# Designing an antibody Fv against an archaeal DUF424 protein

How does an antibody grip a surface that mixes positive charge, negative charge and a little exposed hydrocarbon? The site on our target, a DUF424 family protein from Archaea, poses this problem. Lysines and acids lie side by side on a largely helical patch, so a charged side chain reaching for a partner may also meet a charge of its own sign. All structures and binding effects here are computed predictions, not measurements.

Target sequence: MSSMRCEKTGETRMNFIVCAKQGPHANILVVTDADLIGKVIEEGKLQLDLTKKFYQGEEKTKDKVKVMLSTCSHLHLTGKGAVAIGVEMELVNSDKILYVNGVPHAQVIVEN

Starting Fv: VH: DVQLQESGPSLVKPSQTLSLTCSVTGDSVTSEEWSWIRKFPGNRLEYMGYVDESGSTEYNPSLKSRISITRDTSKNQYYLDLNSVTTEDTATYYCANLSNGYWGQGTLVTVSA VL: DIVLTQSPATLSVTPGNSVSLSCRASQSVNRLLHWYQQKSHESPRLLIKYAKTLESGIPSRFSGSGSGTDFTLSINSVETEDFGMYFCQQSLSDNKTFGGGTKLEIK

Predicted starting complex, target first:
């Protein structure tokens, strides 16, 4: 099982999977580290099931994610990279990050 | 710690291609978005373009017909080629990662006959 | 292209006084507006990201405000090391344009 761990010299990419979903009052932006898609992350009774359709979307670079986050009011961020962007942009309070087996997750309503 | 260093000629003749190298240490050239910026006499900064994590490029429209940004992942370097230069291209050229505020020291390139 | 217009072009201040520098965008850049300082013979130094987020190591006398099209960099109690050029820069578009700059100089 080596196809997902093909490490090349100078070829480490940290891309994201992004999906915008229509909520009742605003769009929901779902951002997940690309390498987590298709995994089930568990710790005790806590679970992040990243096999679900909810997390499917398009691949975006970090800068494209920042543009999209600048306009959204409801965020679902999963993974070290995705949550780090939210913290950097002051959209995520670090006290509100849920960790499941070391994987950070944040759901945020952004005030305007 | 991340360091960027520009290298290349300091003098280029009109109509030639200006070619610069940015050497990146402390991070992979494939892990971030890497840019070229230049500062003209008179302290005006001009964004030139980037190469992103996937190797895709985007350029300042005013330069698009004569600019190329490329990279070599095995050397951890990225490059600027600016074709058909004129004296108006005399500037200090910087490589940078804008999102983290990492800049090279800058290299002055003079375009003169 | 998104044009960033900085004013004033030059600002003379006595150390200890406070100043505000303006950056106006030709269209909304949301919060994707950043501030740089550049002193003579140095590379630009990132001060503030996303309109108001102070970079690590930057003194707290620097602050930023605004969103959309109108942005302000404020320096409370200017110190002698603060003199130099200040640029705003936007990252909403792929052509990540800079403003024309404000020179902060001793009065």
């Amino acid at each position: 099982m080596s196809s997902m761990r093909c490490e090349k010299t100078g070829e480490t990419r940290m891309n994201f999977i992004v999906c915008a979903k229509q909520g009742p009052h605003a769009n929901i932006l779902v951002v997940t580290d690309a390498d987590l898609i298709g995994k089930v992350i568990e710790e005790g009774k806590l679970q992040l099931d990243l096999t679900k359709k909810f997390y499917q979307g398009e691949e975006k670079t970090k800068d494209k994610v920042k543009v999209m986050l600048s306009t959204c009011s409801h965020l679902h961020l999963t993974g070290k990279g995705a949550v780090a962007i939210g913290v950097e942009m002051e959209l995520v309070n670090s006290d509100k990050i849920l960790y499941v087996n070391g994987v950070p997750h944040a759901q945020v309503i952004v005030e305007n | 710690d991340v360091q960027l260093q520009e290298s290349g000629p300091s003098l280029v003749k009109p109509s030639q291609t200006l070619s610069l190298t940015c050497s990146v240490t402390g991070d992979s050239v494939t892990s971030e978005e890497w840019s070229w910026i230049r500062k003209f006499p008179g302290n005006r900064l001009e964004y030139m373009g980037y190469v992103d994590e996937s190797g895709s490029t985007e350029y300042n429209p005013s330069l698009k017909s004569r600019i190329s940004i490329t990279r070599d992942t095995s050397k951890n370097q990225y490059y600027l080629d600016l074709n058909s230069v004129t004296t108006e291209d005399t500037a200090t050229y910087y490589c940078a990662n804008l999102s983290n505020g990492y800049w090279g020291q800058g290299t002055l390139v003079t375009v003169s006959a | 292209d998104i044009v960033l217009t900085q004013s004033p072009a030059t600002l003379s201040v006595t150390p200890g006084n406070s100043v505000s520098l303006s950056c106006r965008a030709s269209q909304s850049v949301n919060r994707l507006l950043h501030w740089y300082q550049q002193k003579s013979h140095e590379s630009p130094r990132l001060l503030i990201k996303y309109a108001k987020t102070l970079e690590s190591g930057i003194p707290s006398r620097f602050s930023g405000s605004g969103s959309g099209t109108d942005f302000t960099l404020s320096i409370n109690s200017v110190e002698t090391e603060d003199f130099g050029m200040y640029f705003c820069q936007q990252s909403l578009s792929d052509n990540k344009t800079f403003g024309g700059g404000t020179k902060l100089e001793i009065k």

Numbering is sequential along each chain. Binder residues carry VH or VL, and unprefixed residues belong to the target.

In the starting model, VH E32, VL K96, VL D94 and VL K49 form salt bridges with K62, D63, K64 and E88, respectively. VH Y50 hydrogen-bonds to K64, VL Y50 to K66 and E88, and VL L32 rests against V67 and S70. A script chooses the swaps. Each candidate is built on the reference, the best design so far, and replaces it only by ranking better.

1. VL L92F ranks about level with the reference and is not kept. The leucine in CDR-L3 only grazes V67 and S70, whereas phenylalanine packs against V67. An aromatic ring suits a valine neighbor, but the added contact brings no clear gain here.

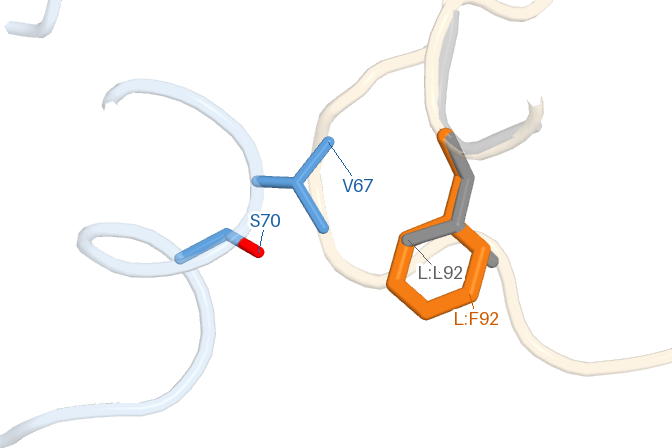
VL L92F beside V67 and S70, with the old side chain gray, the new one orange and target residues blue. Each close-up shows one of several predicted models, with close polar atoms joined by dashes; the text follows the consensus of the predictions, so the two can differ.

2. VH S28N+T30A+E33Q with VL T53W ranks far worse, and no reliable binding pose emerges. In the reference, VH S28 and VH T30 make no lasting contact, VH E33 lies against D63, and VL T53 hydrogen-bonds to E90. Tryptophan may be too bulky beside E90, but four simultaneous swaps leave the cause open.

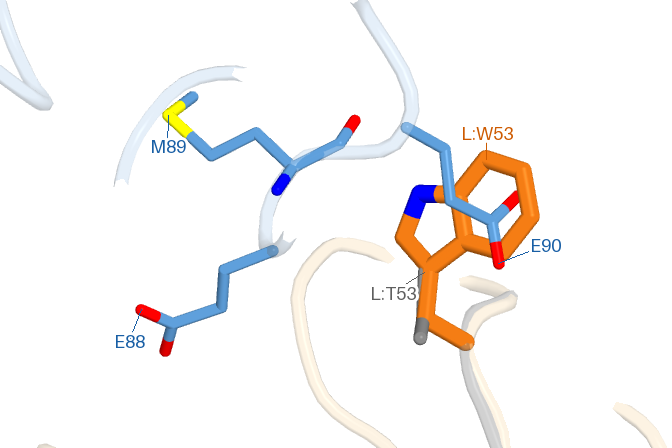
VL T53W overlaid on the reference pose, near E88, M89 and E90.

3. With VH E33D alone, the candidate again ranks far worse and cannot be placed with confidence. The glutamate in CDR-H1 packs on D63 despite their shared negative charge. Aspartate keeps that charge but is one methylene shorter, so it plausibly retains the repulsion while giving up useful packing.

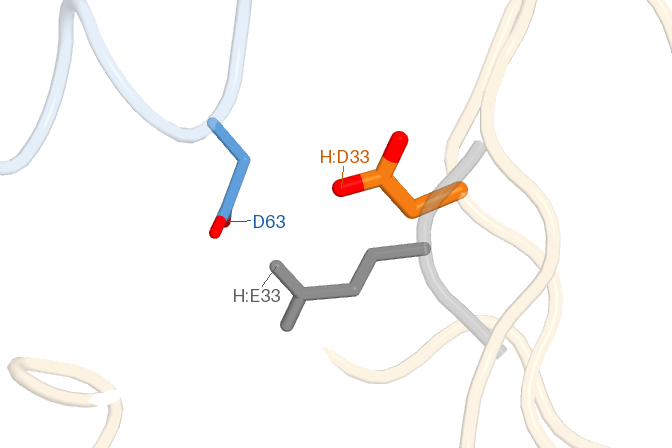
VH E33D next to D63.

4. VL R31Y ranks worse. The arginine in CDR-L1 hydrogen-bonds to the backbone of M89, while tyrosine lies against S70 and M89 instead. The pose shifts, and neighboring VL N30 loses its packing on S70. A broad, rigid ring may fit here only by displacing its surroundings.

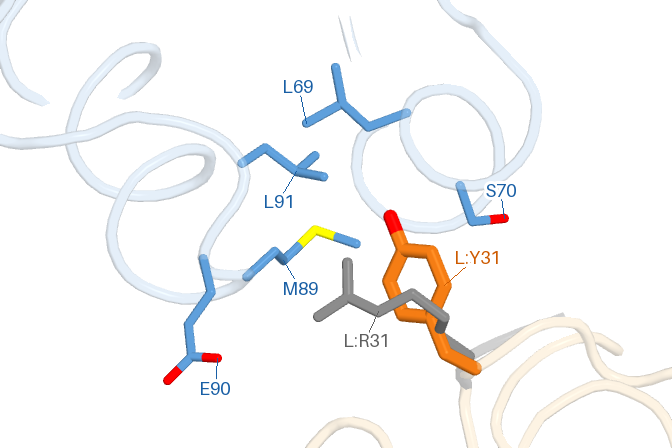
VL R31Y among L69, S70, M89, E90 and L91.

5. Combining VH Y50L with VL R31G+K49V+T53A gives a candidate that ranks far worse, with no trustworthy pose. The original side chains hydrogen-bond to K64, the M89 backbone and E90, and form the salt bridge with E88. None of the replacements can supply such polar contacts. Their joint loss is a likely explanation, though we cannot apportion it.

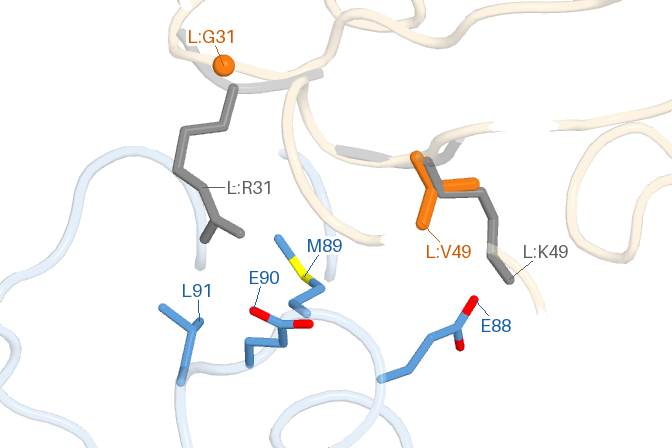
VL R31G+K49V overlaid on the reference pose, facing E88, M89, E90 and L91.

6. VL L92K leaves the ranking essentially unchanged. Lysine packs on V67, which leucine only brushes, presumably using the hydrocarbon stretch of its side chain. Its charge finds no partner. In this background the position tolerates quite different residues, and the starting design remains the reference.

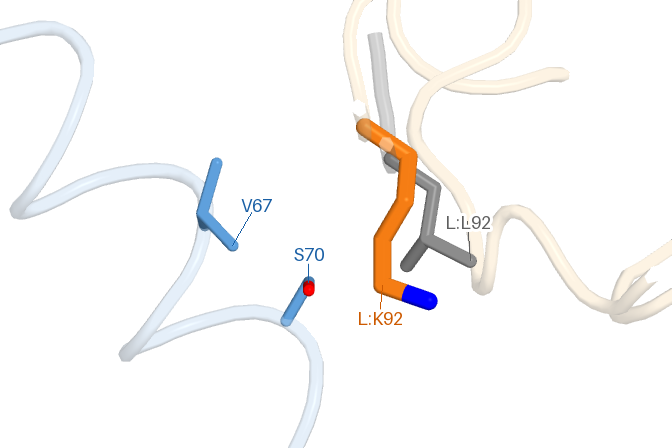
VL L92K beside V67 and S70.

7. VH S31G+Y50V with VL L32F+Y50F ranks far worse. The Fv adopts a different pose: VH V50 meets P24, VL F32 meets N27, and VL F50 lies against A20, K21 and N27. VH position 31 has no steady contact before or after. Both tyrosine hydroxyls are gone, along with their hydrogen bonds to K64, K66 and E88, as is the leucine packing on V67 and S70. These contacts may help fix the original pose, but no single swap is isolated.

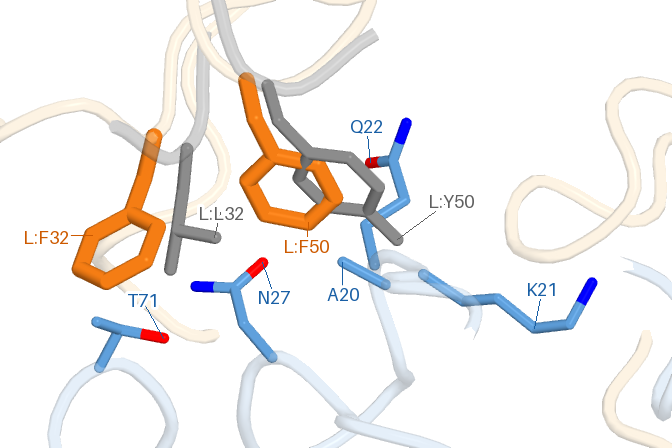
VL L32F+Y50F near A20, K21, Q22, N27 and T71, with the reference binder overlaid on the candidate's pose.

8. The single swap VH E33P ranks worse. Proline removes the like charge beside D63 but hardly reaches that residue. The pose shifts, costing VH Y50 its hydrogen bond to K64 and VL Y50 its packing on K66. Charge relief apparently cannot pay for a short side chain that also constrains the backbone.

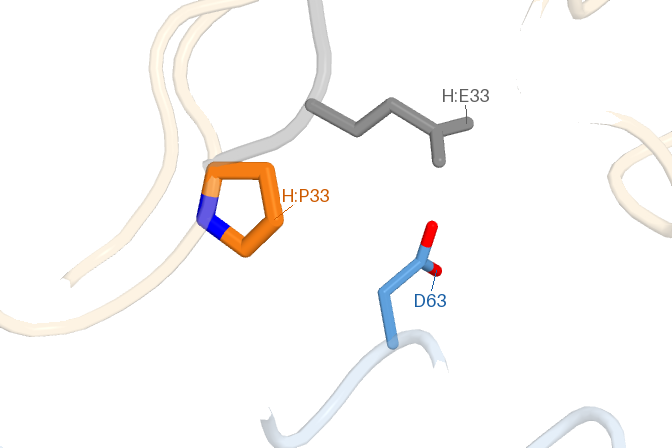
VH E33P next to D63.

9. VL Y50W ranks far worse and yields no dependable pose. The tyrosine in CDR-L2 hydrogen-bonds to K66 and E88 while packing against both and against M89. Its hydroxyl can donate and accept, which suits an adjacent acid and lysine. Tryptophan is larger and its ring nitrogen only donates, so it probably cannot fill the same role.

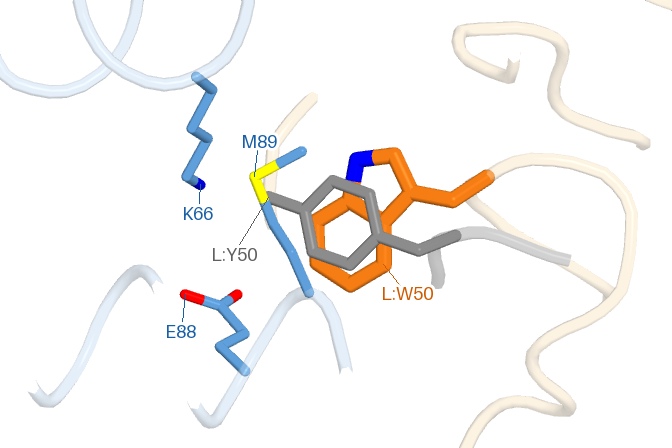
VL Y50W facing K66, E88 and M89.

10. VH T30I with VL R31I+T53K+L92F ranks better, and all four swaps enter the reference. VH I30 packs on E11, where threonine had no stable contact. VL I31 gives up the hydrogen bond to the M89 backbone and only skims S70 and M89. VL K53 trades threonine's hydrogen bond to E90 for one to the E88 backbone, still packing on E90, and its positive charge should suit this acidic corner. VL F92 now reaches both V67 and T71. Elsewhere, VL N30 gains a hydrogen bond to the S70 backbone, while VL K49 comes close to the like-charged K66. The credit belongs to the set.

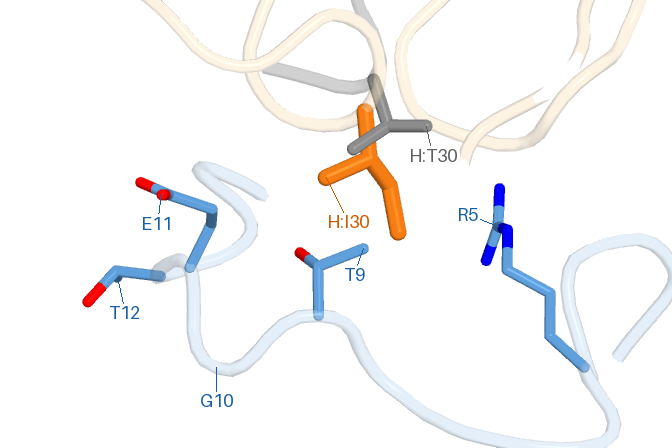
VH T30I near R5, T9, G10, E11 and T12.

11. Adding VH S54L produces a candidate that ranks better and becomes the reference. The serine in CDR-H2 has no persistent contact, but leucine packs on T61, joining VH D52 and VH E53. Extra nonpolar contact at the edge of the site is the likely benefit, apparently outweighing a new approach of VH R71 to the like-charged R13.

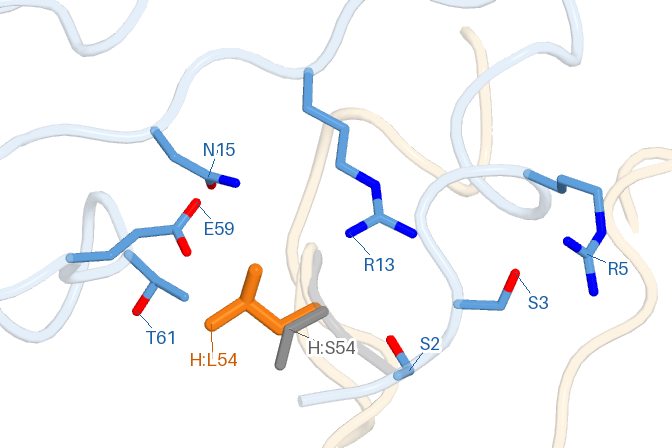
VH S54L near T61, with R13, N15 and E59 among the surrounding residues.

12. VL I31T ranks far worse, leaving the pose uncertain. In the current reference, the isoleucine packs on M89. Threonine is also branched, but shorter and more polar, so it may offer methionine too little hydrocarbon. Arginine has a long aliphatic stem and tyrosine a ring, and both reach M89. Still, this modest contact does not fully explain so large a drop.

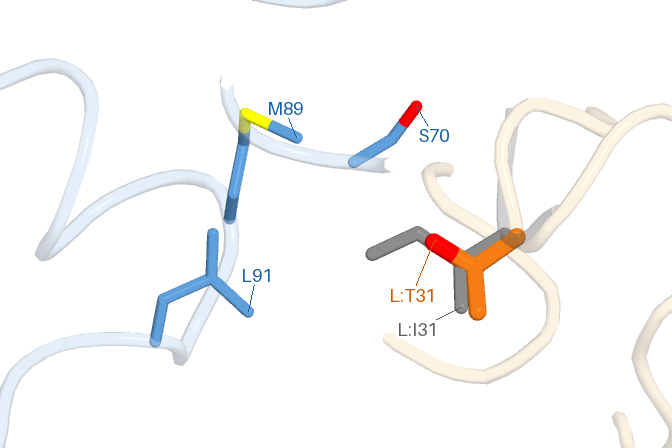
VL I31T overlaid on the reference pose, beside S70, M89 and L91.

13. Restoring the original leucine with VL F92L ranks worse. Packing on V67 and T71 gives way to a light touch on V67 and S70. VL N30 loses its bond to the S70 backbone and VH I30 its contact with E11, although VH R71 also moves away from R13. This reversal isolates the phenylalanine: it helps here despite being neutral in candidate 1, perhaps because it now reaches T71.

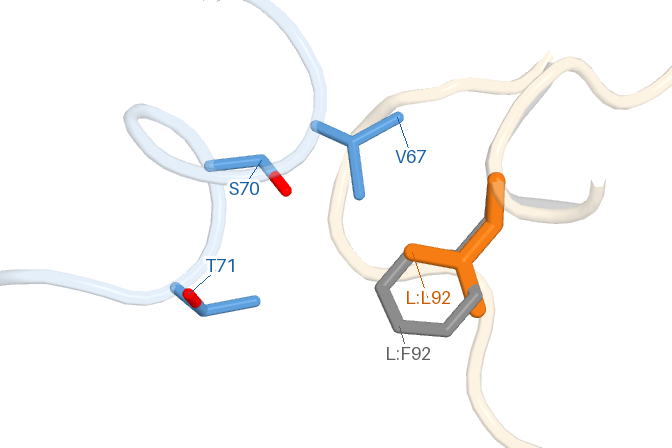
VL F92L beside V67, S70 and T71.

14. VL Y50N ranks far worse. Tyrosine bonds to K66 and E88 and packs on E88 and M89, whereas asparagine bonds to and packs on E90, in a different pose. The amide can donate and accept, but lacks the ring's reach and surface. Together with the tryptophan result, this suggests that the position needs both tyrosine's shape and its hydroxyl.

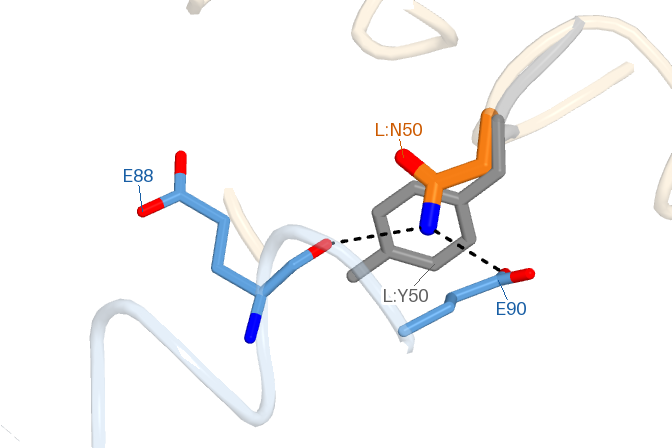
VL Y50N near E88 and E90, with the reference binder overlaid on the candidate's pose.

15. With VL K96F, the candidate ranks far worse and has no convincing pose. The lysine in CDR-L3 forms a salt bridge with D63. Phenylalanine cannot, and would probably leave that carboxylate without a countercharge while the acidic VH E33 sits nearby.

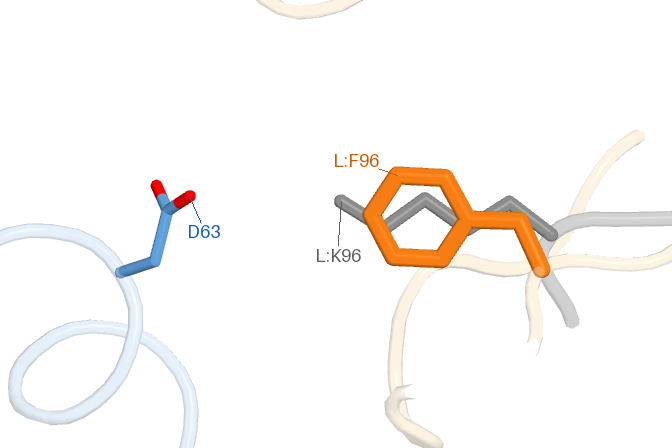
VL K96F facing D63.

16. VH E33Q ranks better and is carried forward. Glutamine keeps the packing on D63 and removes the like charge, although VH E53 loses a hydrogen bond to the K62 backbone. Aspartate and proline both shorten the side chain, so the benefit seems to come from neutralizing it while preserving its length. This swap is also part of candidate 2, whose poor showing presumably reflects the accompanying swaps or the earlier background.

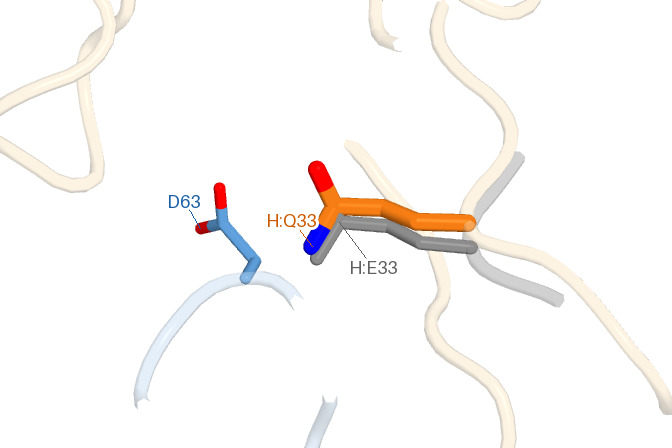
VH E33Q next to D63.

The best design overall is candidate 16, carrying VH T30I+E33Q+S54L and VL R31I+T53K+L92F. It ranks far better than the start, and its interface is predicted with confidence.

Final Fv: VH: DVQLQESGPSLVKPSQTLSLTCSVTGDSVISEQWSWIRKFPGNRLEYMGYVDELGSTEYNPSLKSRISITRDTSKNQYYLDLNSVTTEDTATYYCANLSNGYWGQGTLVTVSA VL: DIVLTQSPATLSVTPGNSVSLSCRASQSVNILLHWYQQKSHESPRLLIKYAKKLESGIPSRFSGSGSGTDFTLSINSVETEDFGMYFCQQSFSDNKTFGGGTKLEIK

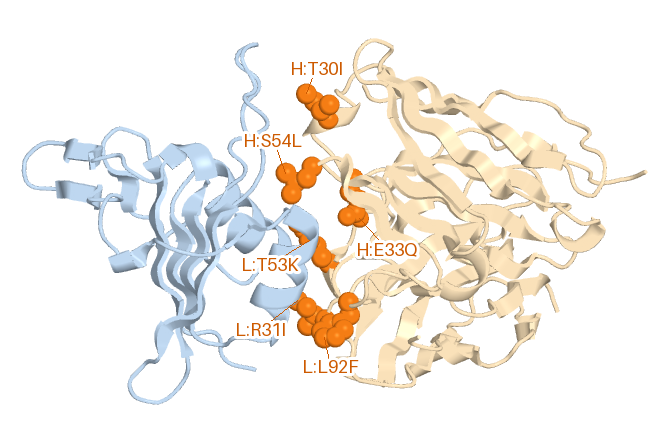
The final complex, with the target pale blue, the binder pale orange and side chains that differ from the start as orange spheres.

What does this target want from a binder? The predictions favor a polar core built around tyrosine at VL 50, bridging K66 and E88, and lysine at VL 96, paired with D63. Beside D63, they favor neutral, full-length glutamine at VH 33. The final model also pairs VH E32 with K62, VL D94 and VH Y50 with K64, VH S99 with K66, VL K49 with E88 and VL N30 with S70, though none of these binder residues is tested alone.

Around that core, the predictions favor nonpolar packing: leucine at VH 54 on T61, phenylalanine at VL 92 on V67 and T71, and isoleucine over threonine at VL 31, near M89. VH I30 and VL K53 have support only as part of a combination. The predictions argue against replacing VL Y50 with tryptophan or asparagine, trading VL K96 for an aromatic ring, shortening VH 33, putting tyrosine at VL 31, or stripping several polar contacts at once.